# A minibinder against a Thermoflavimicrobium DUF2487 family protein

The starting design was an 83-residue helical minibinder that laid its first and third helices, and one loop, against a DUF2487 family protein from Thermoflavimicrobium. All structures and binding effects described here were computed from models rather than measured.

Target sequence: MGIMRLMDMNTTEWQQFAPYIDTLCIPISSFSLQEKQLNRLQAQRVEQITKRFEKKLMGRVLLLPPISYVGKDSSVFLSYLNEVMTDLSQLSFHYLILVIDGQYKYIEEVDLTHLSFMDSVVHMVPTIEAELDEAAKEEMIDQEIMKLYNKTLKIWQTNI

Starting design: QSRRERISRGFREIFRQALQFARELEEEEEEEEEEEEEELEEKLLAFLERLFGRYFPGAPPAVREYLSKSFVGWVLQLLKENQ

Binder residues I7, F11, F56, A59, V63 and L67 gathered around target Y20. On helix 3, the binder's W74 lay against target L57, G59, R60, Y149, L153 and W156, while R4 on helix 1 formed hydrogen bonds around target H94. Each mutant was compared with the parent sequence, meaning the best design up to that point.

## Around target Y20 and the flanking surfaces

Binding to the target under L19D and F56S was predicted to be severely impaired. In the parent sequence, L19 on helix 1 had rested on target Q157, and F56 in the loop on target Y20. The mutant could not be placed reliably, so the loss of these hydrophobic surfaces was only a plausible cause.

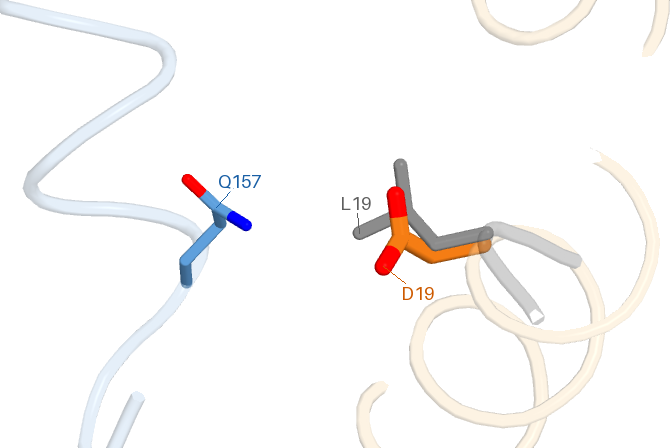
L19D overlaid on the parent pose near target Q157, with the old side chain gray, the new one orange and the target residue blue. Throughout, dashed lines are the polar contacts of just the one model drawn; the text follows the consensus of the predictions, so the two can differ.

With R4L, F11T and R12K applied to helix 1, predicted binding was roughly maintained, and the parent sequence stayed. L4 traded arginine's hydrogen bonds for contact with target P19, T11 withdrew from target Y20 and D22, and K12 settled against target M118. New contacts, including binder F15 with target I160, may have offset the losses.

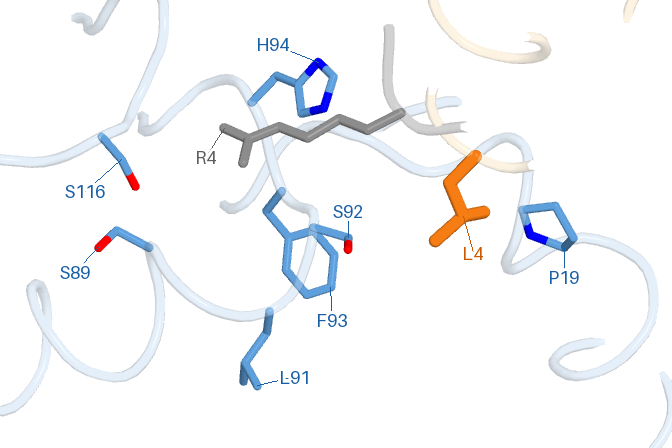
R4L with target P19, F93, H94 and S116.

Binding-wise, the F15V, V63R and L67I mutant was computed to be greatly impaired. F15 had met target W156, while V63 and L67 on helix 3 both leaned on target Y20. No dependable pose emerged, although a long, charged arginine would probably fit poorly where valine had sat between the target's F17 and Y20 rings.

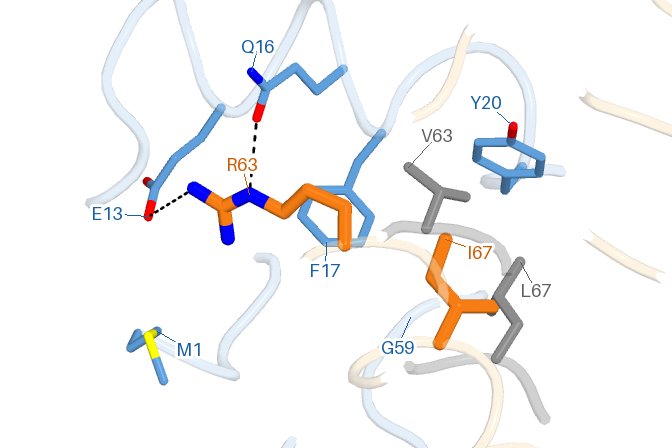
V63R and L67I with target Q16, F17, Y20 and G59.

Modelling F56Y, A62F and Q77L suggested far poorer binding, with no trustworthy placement. The changes added a hydroxyl beside target Y20, enlarged a residue that had grazed target F17, and removed the amide that hydrogen-bonded to target N150. Any of these could have contributed.

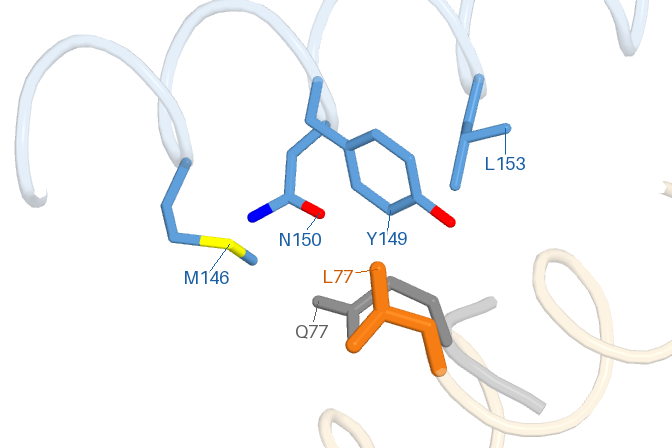
Q77L overlaid on the parent pose near target Y149, N150 and L153.

Binding under L67I and L78F, both on helix 3, was predicted to be sharply impaired. I67 kept target Y20 and added G59, whereas F78 kept target Q157 but left L153. The binder's F15 also lost target W156, and W74 lost its hydrogen bond to the target backbone. Both changes were hydrophobic, so shape was the likelier problem.

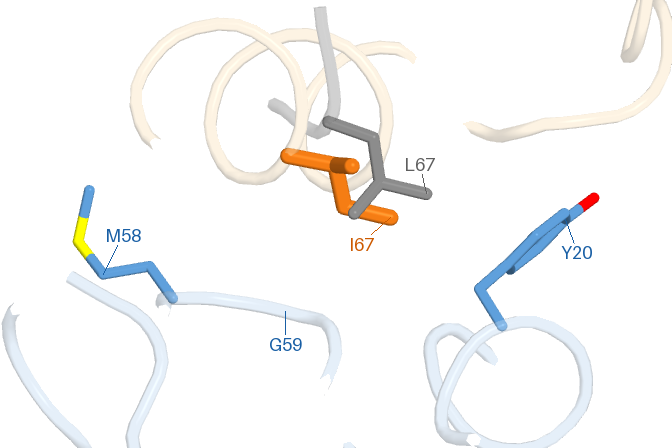
L67I with target Y20, M58 and G59.

## The target's H94 patch and M58 loop

With S8F, E26I and Y66V applied, predicted binding was enhanced, and this mutant became the parent sequence. Serine on helix 1 had scarcely reached the target, but F8 lay against target H94, M118 and I160, plausibly covering an underused surface. V66 retained target F17 and M58 while giving up tyrosine's hydrogen bond, and I26 made no lasting target contact. No single change could be credited.

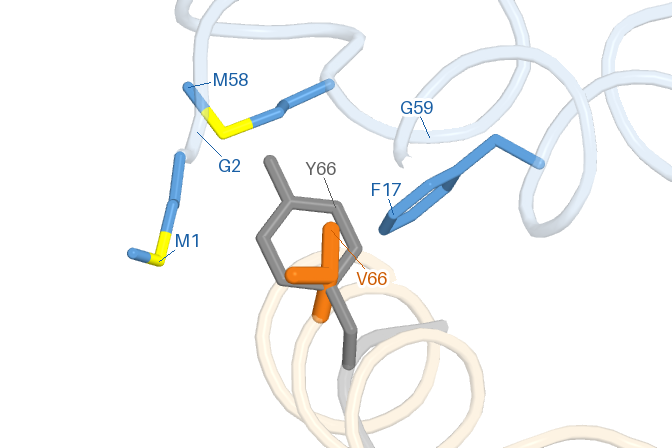
Y66V with target M1, F17 and M58.

In binding terms, the F8M, R12L and V63I mutant was computed to be heavily impaired. M8 kept target H94 and M118, L12 took over the contact with target I160, and I63 had the same partners as valine. The binder's W74, however, lost target K56, L57 and R60. Extra bulk at position 63 may have shifted helix 3.

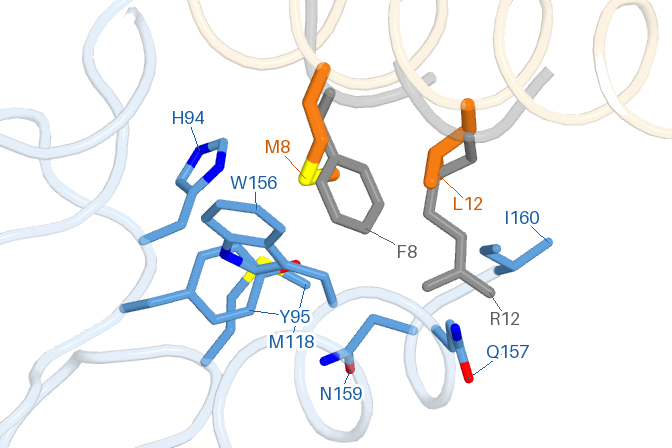
F8M and R12L with target H94, M118 and I160.

Modelling F11T, R12K and W74M suggested poorer binding. T11 left target Y20, and M74 lost the indole's hydrogen bond to the backbone of target K56. Neither lay closely against target R60 as the two rings had. A new hydrogen bond from K12 to the backbone of target N159 apparently did not compensate.

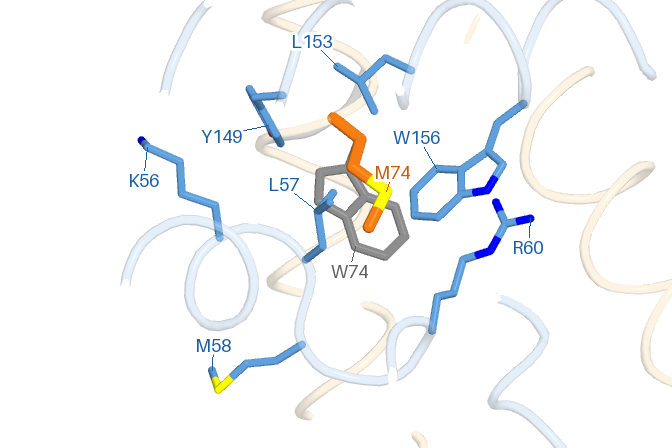
W74M with target K56, R60, L153 and W156.

Binding under F15R and V66F was predicted to be much weaker. R15 on helix 1 met target Q157 instead of W156, ending an aromatic pairing. F66 kept valine's partners and spread onto target G2, M4 and G59, while binder W74 lost its hydrogen bond. Either the missing ring at 15 or crowding at 66 could have outweighed the broader contact.

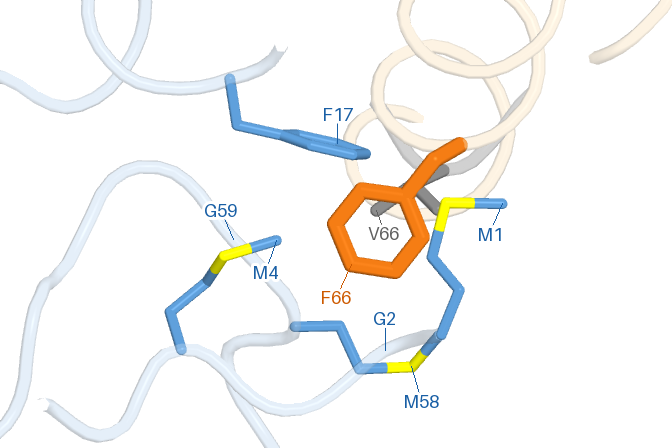
V66F with target G2, M4, F17, M58 and G59.

## Along the target's C-terminal helix and tail

With R12K, F56Y and E81G applied, predicted binding was greatly reduced. K12 reached target I160 and Y56 stayed on target Y20, but G81 no longer touched target N150. Glycine may also have loosened the end of helix 3, and the added hydroxyl at 56 may have been awkward to accommodate.

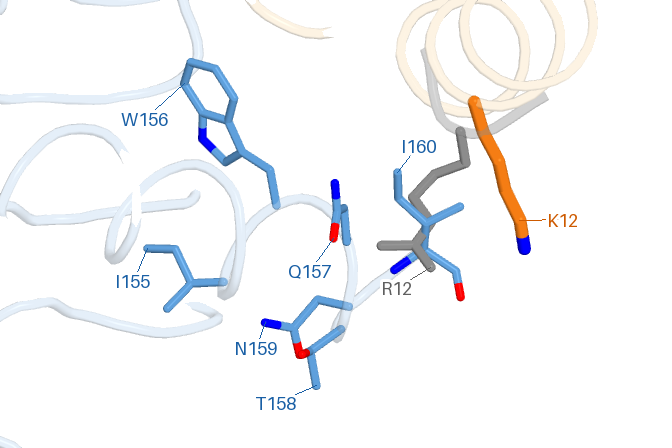
R12K with target N159 and I160.

Binding-wise, the F8H, E49A and W74E mutant was computed to be essentially unchanged, and it was not carried forward. H8 kept a ring against target H94 and M118 and hydrogen-bonded to target Y95, while position 49 on helix 2 remained out of contact. E74 still touched target L57, L153 and W156. New hydrogen bonds from binder S70 and E81 may have helped make up for the missing indole.

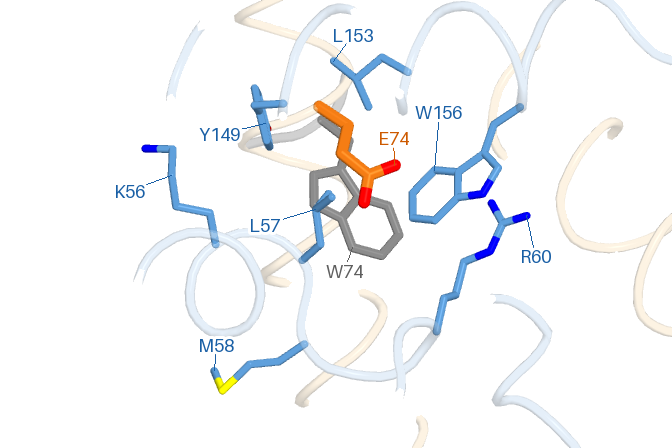
W74E with target L57, Y149, L153 and W156.

## From target P19 and Y20 to the edges of the interface

Modelling F8R and V63E suggested weaker binding. R8 held target H94 and M118 and hydrogen-bonded to the backbone of target N159, but lost target I160. E63 brought a charge against target F17 and Y20, where shedding water would probably be costly. The binder's V66 also lost target F17.

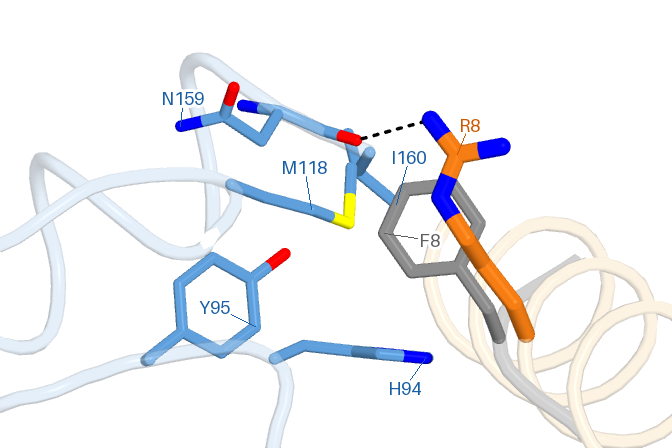
F8R with target H94, M118, N159 and I160.

Binding under R3E, R4M and L67E was predicted to be strongly impaired. E3 drew back from target P19, and M4 stayed on target S92 and H94 without arginine's hydrogen bonds. Both E67 and the binder's A59 lost target Y20. Since R4 had been replaced earlier without evident cost, disruption around that tyrosine seemed the likelier cause.

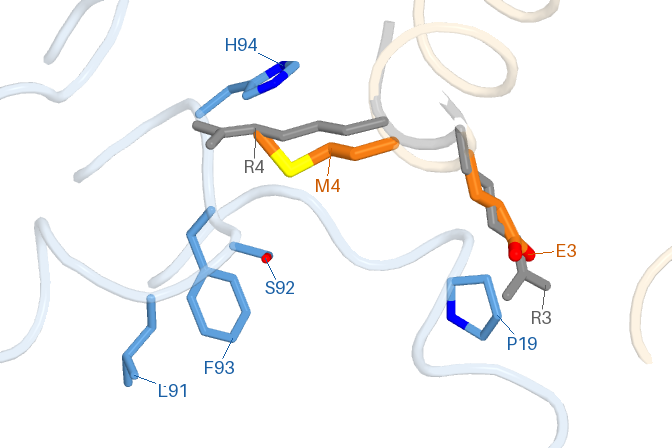
R4M and R3E with target P19, S92, F93 and H94.

With R4G and E81L applied, predicted binding was enhanced, and the mutant became the new parent sequence. G4 gave up the hydrogen bonds to target F93 and H94, again suggesting that they were dispensable. L81 kept target N150 and added K154, whose long hydrocarbon stem can suit a leucine. That contact offered a reasonable explanation, although neither change was tested alone.

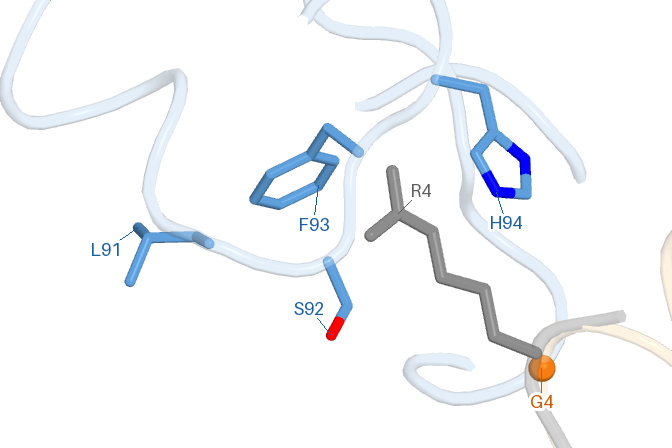
R4G with target S92, F93 and H94.

For binding, the A62V, V66D and L67M mutant was computed to be severely impaired, and its position on the target was uncertain. V66 had covered target F17 and M58, a nonpolar pair unlikely to welcome aspartate. Methionine may also have failed to reproduce the fit of L67 against target Y20 and G59.

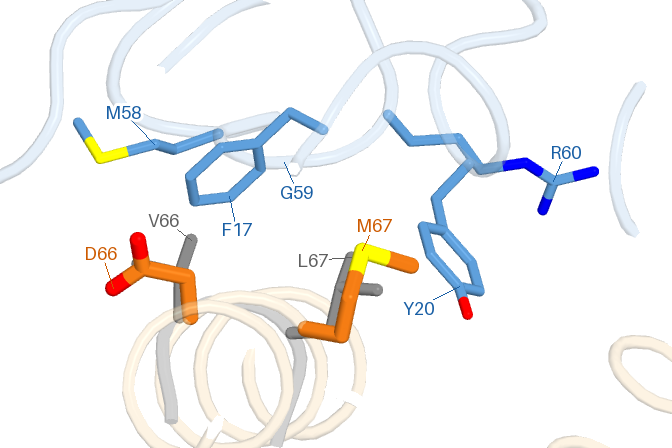
L67M and V66D overlaid on the parent pose near target F17, Y20, M58 and G59.

Modelling A62V and L78I suggested about the same binding, so the parent sequence was retained. V62 made fuller contact with target F17, while I78 kept target L153 and released Q157. These modest hydrophobic adjustments on helix 3 may have cancelled out or simply mattered little.

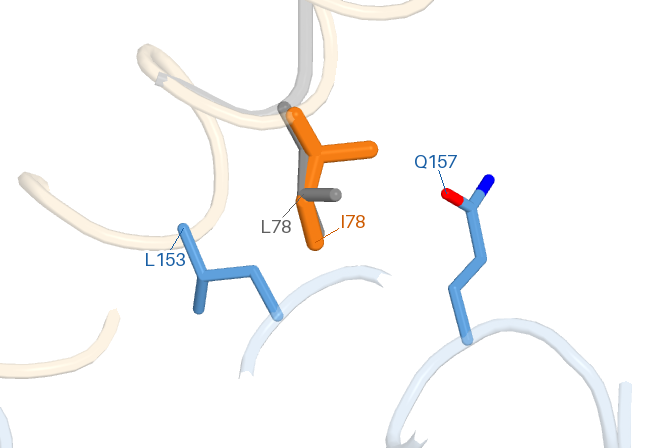
L78I with target L153 and Q157.

## The interface as a whole

The best design carried R4G, S8F, E26I, Y66V and E81L. It was predicted to bind far better than the starting design, and its interface was modelled with confidence.

Final design: QSRGERIFRGFREIFRQALQFARELIEEEEEEEEEEEEELEEKLLAFLERLFGRYFPGAPPAVREVLSKSFVGWVLQLLKLNQ

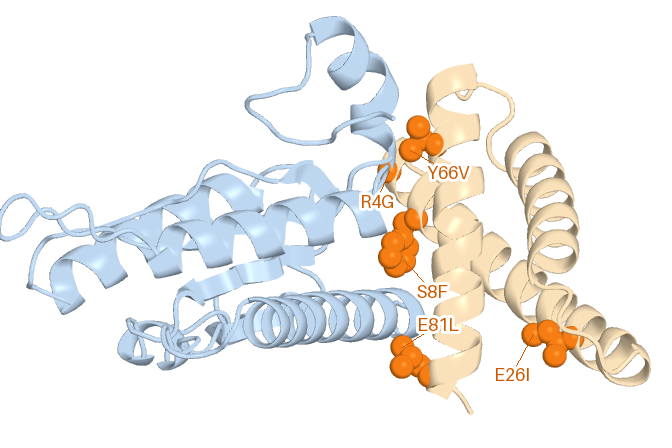
The final complex, with the target pale blue, the binder pale orange and the side chains that differ from the start as orange spheres.

The predictions favored a closely fitted hydrophobic enclosure for target Y20, built around binder F56, V63 and L67. Every mutant that altered one of these fared worse, even with conservative replacements, although other changes always came along. Beside this cluster, compact, nonpolar valine at binder position 66 suited target F17 and M58.

Toward the edges, the models favored a ring at binder position 8 against target H94 and M118, an aliphatic residue at 78 against target L153, and leucine at 81 against target N150 and K154. The binder's W74 and Q77 supplied packing and hydrogen bonds, though glutamate at 74 was tolerated in one combination, and position 4 did not need arginine. The changes to avoid, on this evidence, were charge at binder positions 63, 66 or 67, reshaping of the cluster around target Y20, loss of the ring at 15, and glycine at 81.